Target, the integrase zinc-binding domain-containing protein from Austropuccinia psidii MF-1: MDKDFHILFQLLIKDCKDPSLSSKLDETCKNPYDEGRFHPLDGILYHRTKHTCVIALTDRALINTTLHEFHDSFAAGHLSEERTLERVKTCSWWPNWKKYVAEYCQNL
Starting binder, a 66-residue minibinder: MHEEMVIIIVRRLLKKNGYKVSDYKDGLKSRMKSPKKRKEIVSVLEKNYSEETTRYLIRILKRIYQ

The two are predicted to dock like this:
């Protein structure tokens, strides 16, 4: 579990009342947190924009599995970076996800 | 769509670990209703993810099916 996700989980799901906890977030998580983009429901953390509401991915292993599934294993075979970005955007969120997708696609 | 990726990941992990998984979308639904079959899902998730991430994924599956 990523450090920032542990903090978000404590703030939003565990309802931790430590007022300094949100200041420990990296900017990639603090900005969306301050903007109210995270929404907890039934122990699940969702990330909302005006067009999407998707699950947040909580650690690197889960992110890597998701990228593998959407790029390498999806029914159409290997997708371009653009198609992979579209799949990720509609299904999940994590900090710097666009950068992760670009790096994944370029290193193949 | 949002939670469907978790279904895809879990089905893949079950198949990789030698479990038979129905080709129909509801194959995980019956597994989630059976305590024994749900424990199989937990087992394969724990091989790949932390306990916290495993609990998170199980909560997502429960929301999808119940």
């Amino acid at each position: 579990m990523d450090k920032d996700f542990h903090i978000l989980f404590q703030l939003l799901i565990k309802d931790c009342k430590d007022p300094s906890l949100s200041s420990k977030l990296d900017e990639t998580c603090k900005n969306p947190y301050d903007e109210g983009r995270f929404h907890p429901l039934d122990g699940i953390l969702y990330h909302r924009t005006k067009h999407t509401c998707v699950i947040a991915l909580t650690d690197r292993a889960l992110i890597n599995t998701t990228l593998h599934e959407f790029h390498d294993s999806f029914a159409a075979g290997h997708l371009s970076e653009e198609r992979t970005l579209e799949r990720v955007k509609t299904c999940s969120w994590w900090p710097n996800w666009k950068k992760y997708v670009a790096e994944y696609c370029q290193n193949l | 769509m949002h939670e469907e990726m978790v279904i895809i990941i879990v089905r893949r992990l079950l198949k990789k670990n030698g479990y038979k998984v129905s080709d129909y979308k509801d194959g995980l639904k019956s597994r989630m209703k059976s305590p024994k079959k749900r424990k199989e899902i937990v087992s394969v998730l724990e091989k790949n993810y932390s306990e916290e991430t495993t609990r998170y994924l199980i909560r997502i599956l429960k929301r999808i099916y119940q």

Structures and effects alike are computed, not measured: each effect reported here rests on how a structure prediction model scores the interface.

In the starting model, two binder helices and the loops beside them cover the target site. Helix 1 lies along target residues T65 to S73, with M5 packed among I55, L57, T66, F70, C91 and S92, and R12 paired with the acidic E69. Helix 4 faces the target strand around I44 and the loops on either side: Y56 packs on I44 and T58, I60 on I44 and I55, and R63 pairs with D42. Between these helices, Y49 sits in a loop against A61 and L62. The starting binder is the first baseline; a mutant replaces it only if it is predicted to bind better.

## E3K + Y49E

Both mutations fall in binder loops. In the baseline, E3 hydrogen-bonds to target Y46, while Y49 packs on A61 and L62 and hydrogen-bonds to T65. The E3K + Y49E variant is predicted to bind the target much worse, and the baseline stays. The model does not settle on a position for either new side chain. A likely reason is that glutamate brings charge to a largely nonpolar patch at A61 and L62, though the pair does not show which mutation does the harm.

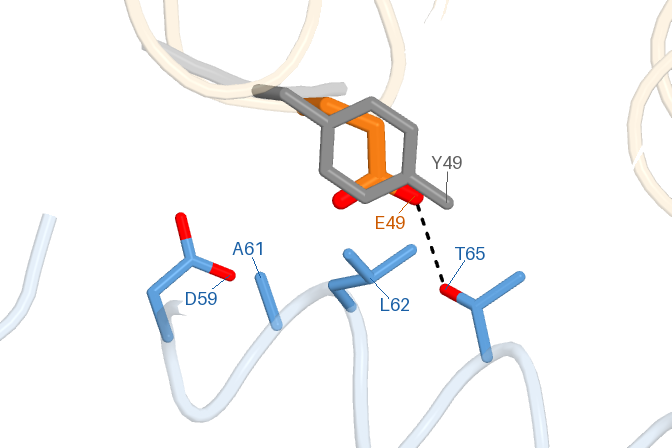
Y49E in close-up, with the old side chain in gray, the new one in orange and target residues D59, A61, L62 and T65 in blue. Only one of the repeated predictions is pictured each time, with dashes for its possible hydrogen bonds; the text counts only contacts that most of the models share.

## M5N + R12H

Both positions are on helix 1. M5 packs on I55, L57, T66, F70, C91 and S92; R12 hydrogen-bonds to H68 and S73 and forms a salt bridge with E69. Through M5N + R12H the binder is modified, and its predicted affinity for the target falls. The baseline is unchanged. Neither replacement is placed with confidence. Polar asparagine probably suits the nonpolar surroundings of M5 poorly, but the effect of R12H cannot be separated from it.

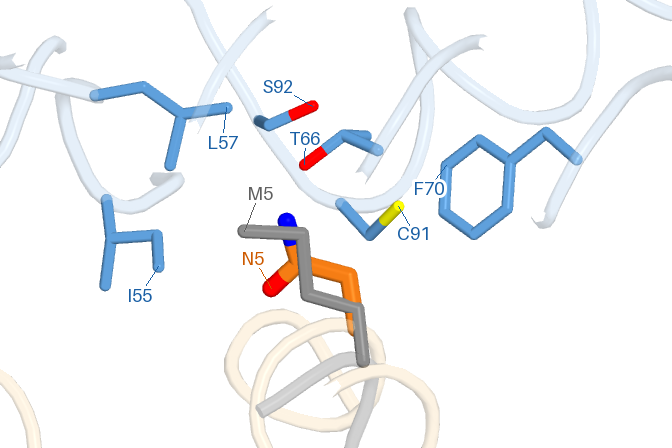
M5N in close-up, with target residues I55, L57, T66, F70, C91 and S92.

## Y49F

This mutation removes only the hydroxyl of Y49, the loop residue that packs on A61 and L62 and hydrogen-bonds to T65. Scored against the baseline, the Y49F variant is judged the better predicted binder, and it becomes the new baseline. F49 still packs on A61 and L62, and now on T65 as well, without the hydrogen bond. The likely reason is that a fully nonpolar ring suits this patch better than one carrying a hydroxyl.

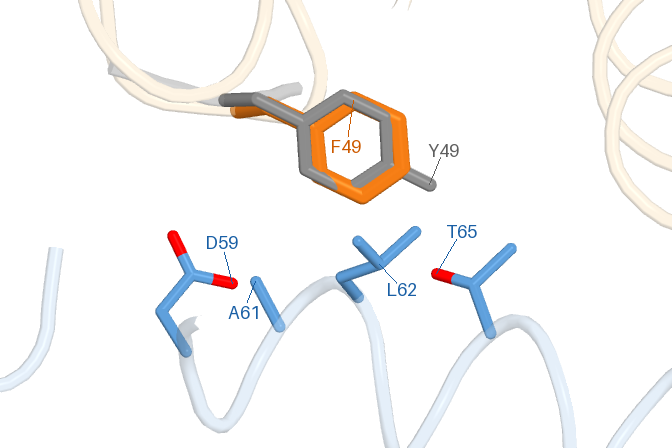
Y49F in close-up, with target residues D59, A61, L62 and T65.

## F49Y + Y56S + R59Q + R63F

F49Y restores the earlier tyrosine; the other three mutations are on helix 4. There, Y56 packs on F9, I44 and T58 and hydrogen-bonds to the backbone of L45 and A56, R59 hydrogen-bonds to the backbone of G43, and R63 forms a salt bridge with D42. The entry for this mutant lists its predicted effect on binding as strongly unfavorable, so the baseline holds. Y49 regains its hydrogen bond to T65, but S56 reaches only the backbone of G43, Q59 makes slight contact, and F63 has no stable partner. The helix probably loses too much aromatic and charged contact at once; no single mutation can be blamed.

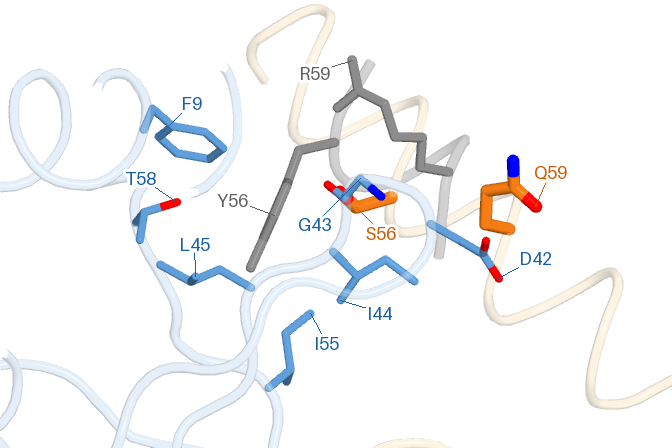
Y56S and R59Q in close-up, with target residues F9, D42, G43, I44, L45, I55 and T58.

## E3F + L57I

E3 hydrogen-bonds to Y46, and L57, on helix 4, packs on L62. The E3F + L57I variant is predicted to bind the target about as well as the baseline, which is kept. F3 packs on Y46 and I55 in place of the hydrogen bond, and I57 still packs on L62. Elsewhere, H2 loses its contacts with C53 and V54. Gains and losses may roughly cancel.

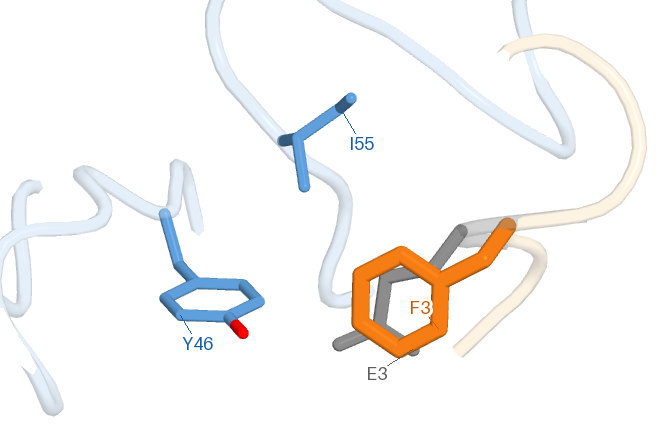
E3F in close-up, with target residues Y46 and I55.

## H2I + R12A + F49K + Y56W

H2 packs on Y46, V54 and C91 and hydrogen-bonds to the backbone of C53. R12 forms a salt bridge with E69, F49 packs on A61, L62 and T65, and Y56 holds its place against F9, I44 and T58. With these four mutations, the binder's predicted affinity for the target falls steeply, and the baseline remains. None of the new side chains has a dependable position. Losing the positive charge opposite E69 and placing a new one on the nonpolar patch at A61 and L62 could both contribute, but the four effects are not separated.

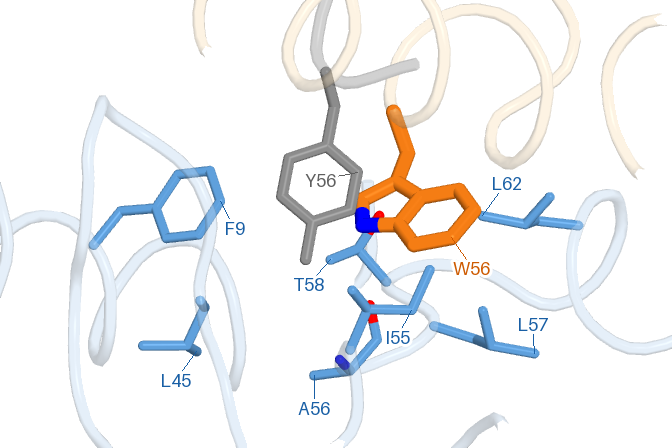
Y56W laid onto the pose of the earlier design, with target residues F9, L45, I55, A56, L57, T58 and L62.

## E3T

This mutation tests position 3 alone, where E3 hydrogen-bonds to Y46. Against the baseline, the E3T variant is judged equivalent in predicted binding, and the baseline is retained. T3 has no lasting contact with the target, and R59 loses its hydrogen bond to the backbone of G43. The glutamate's hydrogen bond therefore appears to add little.

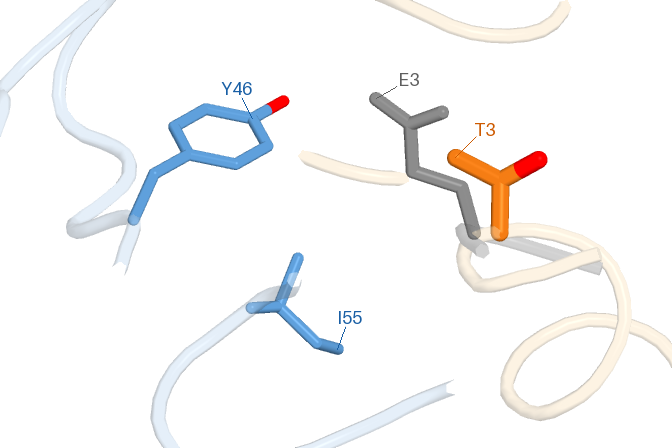
E3T in close-up, with target residues Y46 and I55.

## F49M + R59V

F49 packs on A61, L62 and T65; R59 packs on G43 and I44 and hydrogen-bonds to the backbone of G43. The entry for F49M + R59V lists its predicted effect on binding as unfavorable, and the baseline does not change. M49 only grazes D59 and A61, while V59 keeps its packing but cannot make the hydrogen bond. Flexible methionine may be a weaker substitute for the aromatic ring, though R59V could share the cost.

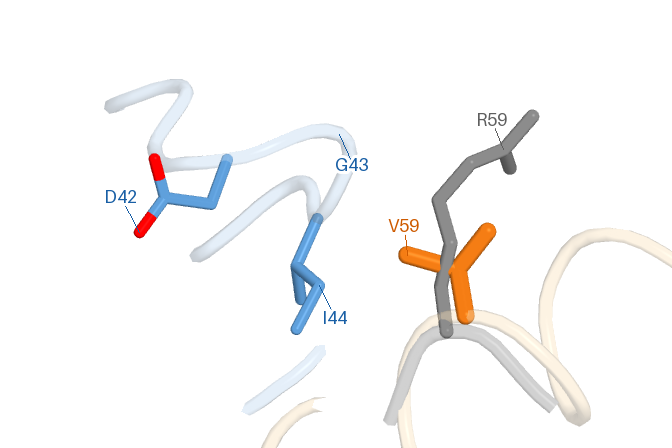
R59V in close-up, with target residues D42, G43 and I44.

## I60Q

I60, on helix 4, packs on target residues I44 and I55. The I60Q variant is predicted to bind the target far worse, leaving the baseline in place. The model gives no reliable position for Q60. The probable reason is direct: a polar side chain replaces a nonpolar one between two isoleucines.

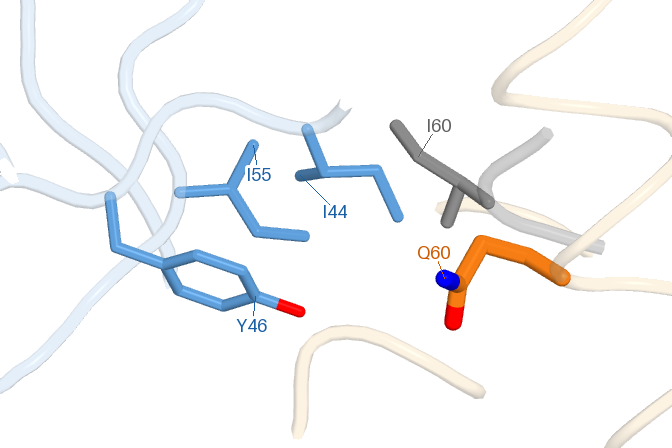
I60Q in close-up, with target residues I44, Y46 and I55.

## Y56S

Here Y56 changes alone. It packs on F9, I44 and T58 and hydrogen-bonds to the backbone of L45 and A56. Through Y56S the binder's predicted affinity for the target drops sharply, and the baseline stands. S56 is not placed with confidence. Serine is small and has no aromatic ring, so it probably cannot replace the tyrosine's packing.

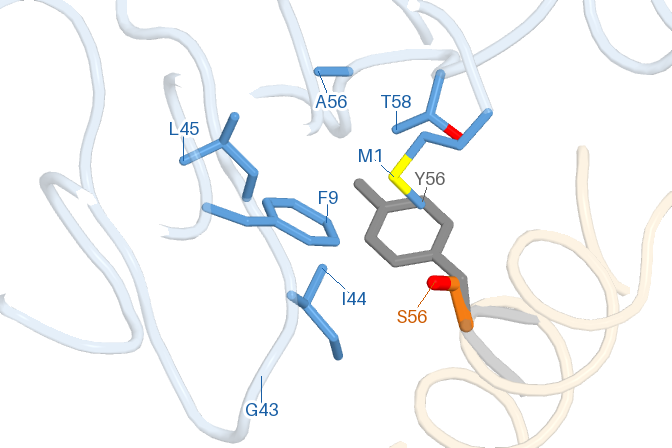
Y56S laid onto the pose of the earlier design, with target residues M1, F9, G43, I44, L45, A56 and T58.

## E52T + R63A

Both positions are on helix 4. E52 packs on target M1 and hydrogen-bonds to H6; R63 packs on L41 and I44 and forms a salt bridge with D42. Set against the baseline, the E52T + R63A variant is judged worse in predicted binding and is not carried forward. T52 finds no stable partner, and A63 makes only slight contact with I44. Both replacements are shorter and uncharged, which probably explains the lost contacts, but not how the cost divides between them.

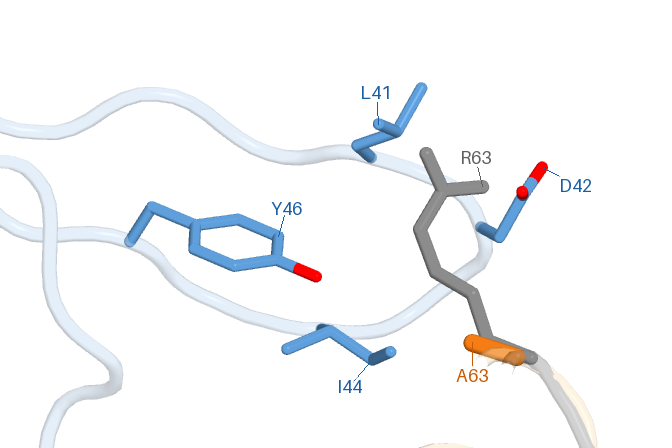
R63A in close-up, with target residues L41, D42, I44 and Y46.

## F49S + T53R

F49 packs on A61, L62 and T65. T53, on helix 4, hydrogen-bonds to D59 and packs on D59 and L62. The entry for F49S + T53R lists its predicted effect on binding as highly unfavorable; the baseline is kept. Neither new side chain is modelled with certainty. Serine is too small and polar to replace the phenylalanine's packing, a plausible cause, although T53R is not tested separately.

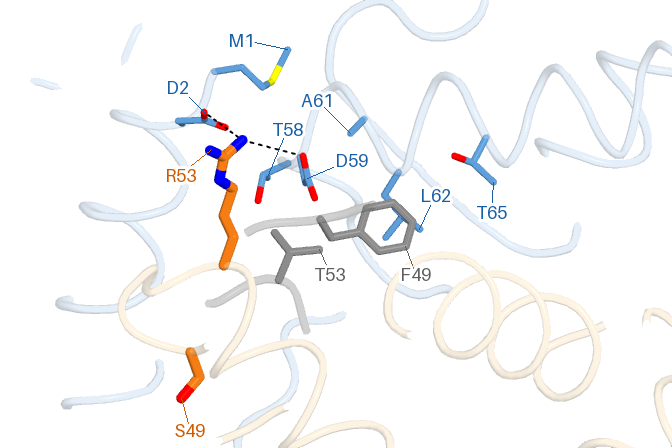
T53R and F49S in close-up, with target residues M1, D2, T58, D59, A61, L62 and T65.

## H2N + M5I

H2 packs on Y46, V54 and C91 and hydrogen-bonds to the backbone of C53; M5 packs on I55, T66, F70 and C91. The H2N + M5I variant is predicted to bind the target better and becomes the new baseline. N2 hydrogen-bonds to the backbone of T90 and, through its own backbone, to that of C53. I5 keeps all four of M5's contacts, as expected of one nonpolar side chain replacing another. Which mutation brings the gain is not shown.

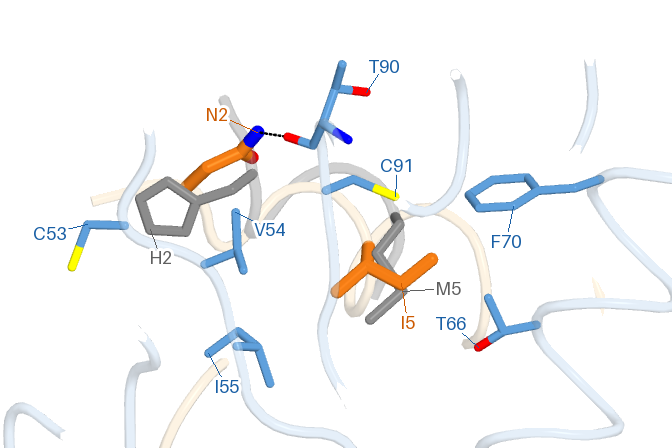
M5I and H2N in close-up, with target residues C53, V54, I55, T66, F70, T90 and C91.

## I8L + E52N + Y56S + L57M

I8 packs on E69, E52 on M1 with a hydrogen bond to H6, Y56 on F9, I44 and T58, and L57 on L62. Through these four mutations the binder's predicted affinity for the target falls heavily, so the baseline remains. All four new side chains lack a trustworthy position. Y56S alone has already been predicted to be very costly, and losing the ring again probably accounts for much of the drop; the other three remain unresolved.

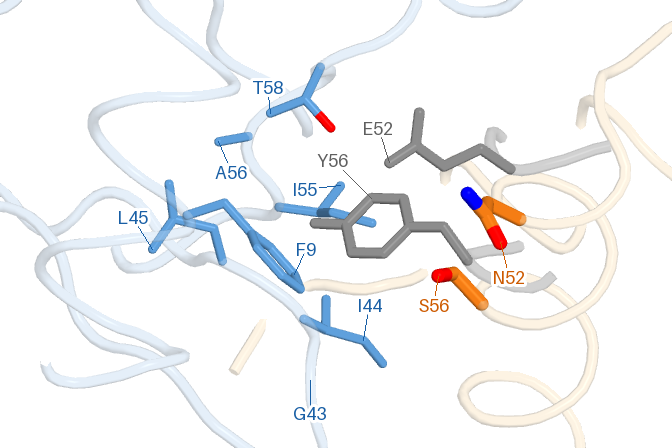
Y56S and E52N in close-up, with target residues F9, G43, I44, L45, I55, A56 and T58.

## Y24L

Y24 lies in a loop and has no stable contact with the target. Compared with the baseline, the Y24L variant is judged equivalent in predicted binding, and the baseline is unchanged. L24 does not touch the target either. The small shifts elsewhere, at M1 and I9, come with no overall effect, as might be expected for a position away from the interface.

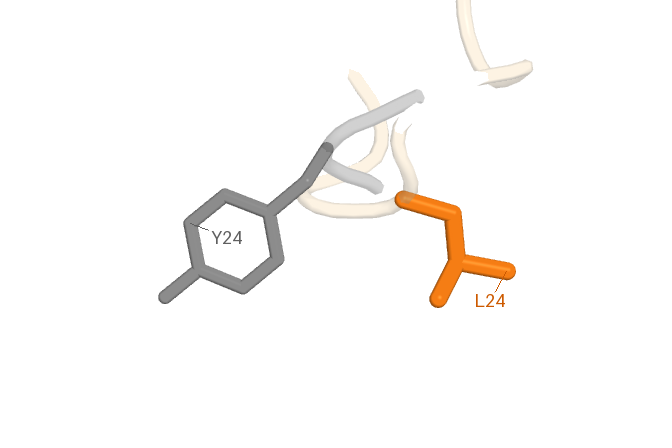
Y24L in close-up, with no target residue near enough to be drawn.

## E3W + I5M + V6I + I9M

E3 hydrogen-bonds to Y46 and packs on Y46 and I55. On helix 1, I5 packs on I55, T66, F70 and C91, I9 packs on T65 and T66, and V6 has no stable contact. The entry for this mutant lists its predicted effect on binding as favorable, and it becomes the new baseline. W3 and I6 both pack on I55; M5 gains L67 and V88 but gives up I55; M9 adds E69. Larger nonpolar side chains at 3 and 6 probably cover more of the site, but the gain belongs to the set.

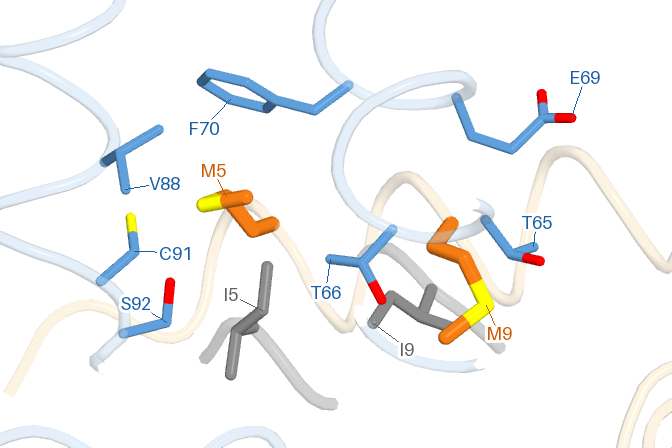
I5M and I9M in close-up, with target residues T65, T66, E69, F70, V88, C91 and S92.

## N2Q + L13F

N2 hydrogen-bonds to T90 and packs on T90 and C91; L13, on helix 1, packs on T65. The N2Q + L13F variant is predicted to bind the target worse, and the baseline stays. Q2 hydrogen-bonds to the backbone of C53 instead, F13 makes only light contact with T65 and E69, and M1 loses its packing on Y46, C53 and V54. The longer glutamine and bulkier phenylalanine may both fit less well; the pair leaves this open.

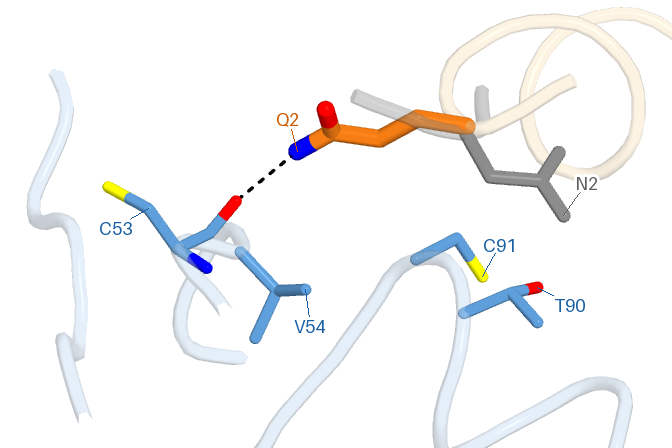
N2Q in close-up, with target residues C53, V54, T90 and C91.

## The best design

The E3W + I5M + V6I + I9M mutant is the best overall, and is predicted to bind far better than the starting binder. Relative to that start it carries H2N, E3W, V6I, I9M and Y49F; position 5 is methionine again.

Best binder: MNWEMIIIMVRRLLKKNGYKVSDYKDGLKSRMKSPKKRKEIVSVLEKNFSEETTRYLIRILKRIYQ

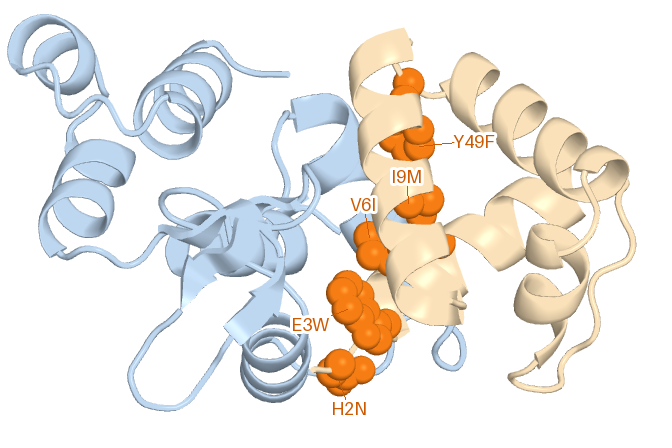
The whole complex, with the target in pale blue, the binder in pale orange and the side chains that differ from the start as orange spheres.

## What this target wants from a binder

The clearest predictions come from mutations made alone. Position 56 favors tyrosine, which packs on I44 and T58 and hydrogen-bonds to nearby backbone; serine is very costly. Position 60 favors a nonpolar side chain against I44 and I55, and glutamine is to be avoided. Position 49 favors phenylalanine over tyrosine beside A61 and L62. Glutamate, lysine, serine and methionine there all appear in losing mutants, though never alone.

Other preferences are less certain. Position 5 favors a nonpolar side chain facing T66, F70 and C91: methionine and isoleucine each appear in improved designs, whereas asparagine appears in a losing pair. At position 2, asparagine arrives with an improvement, while isoleucine and glutamine occur in losing combinations. Arginine at 12, opposite the acidic E69 and D72, looks worth keeping, as do the arginines at 59 and 63 near G43 and I44; their replacements fail only in company.

Position 3 is tolerant: threonine alone is neutral, and tryptophan belongs to a winning set, but lysine appears in a losing pair. Position 24 lies off the interface, and changing it to leucine has no predicted effect. Overall, the predictions favor nonpolar and aromatic side chains over the target's nonpolar patches, positive charge near its acidic residues, and no small, polar or charged replacements where the binder is packed against I44, I55, A61 and L62.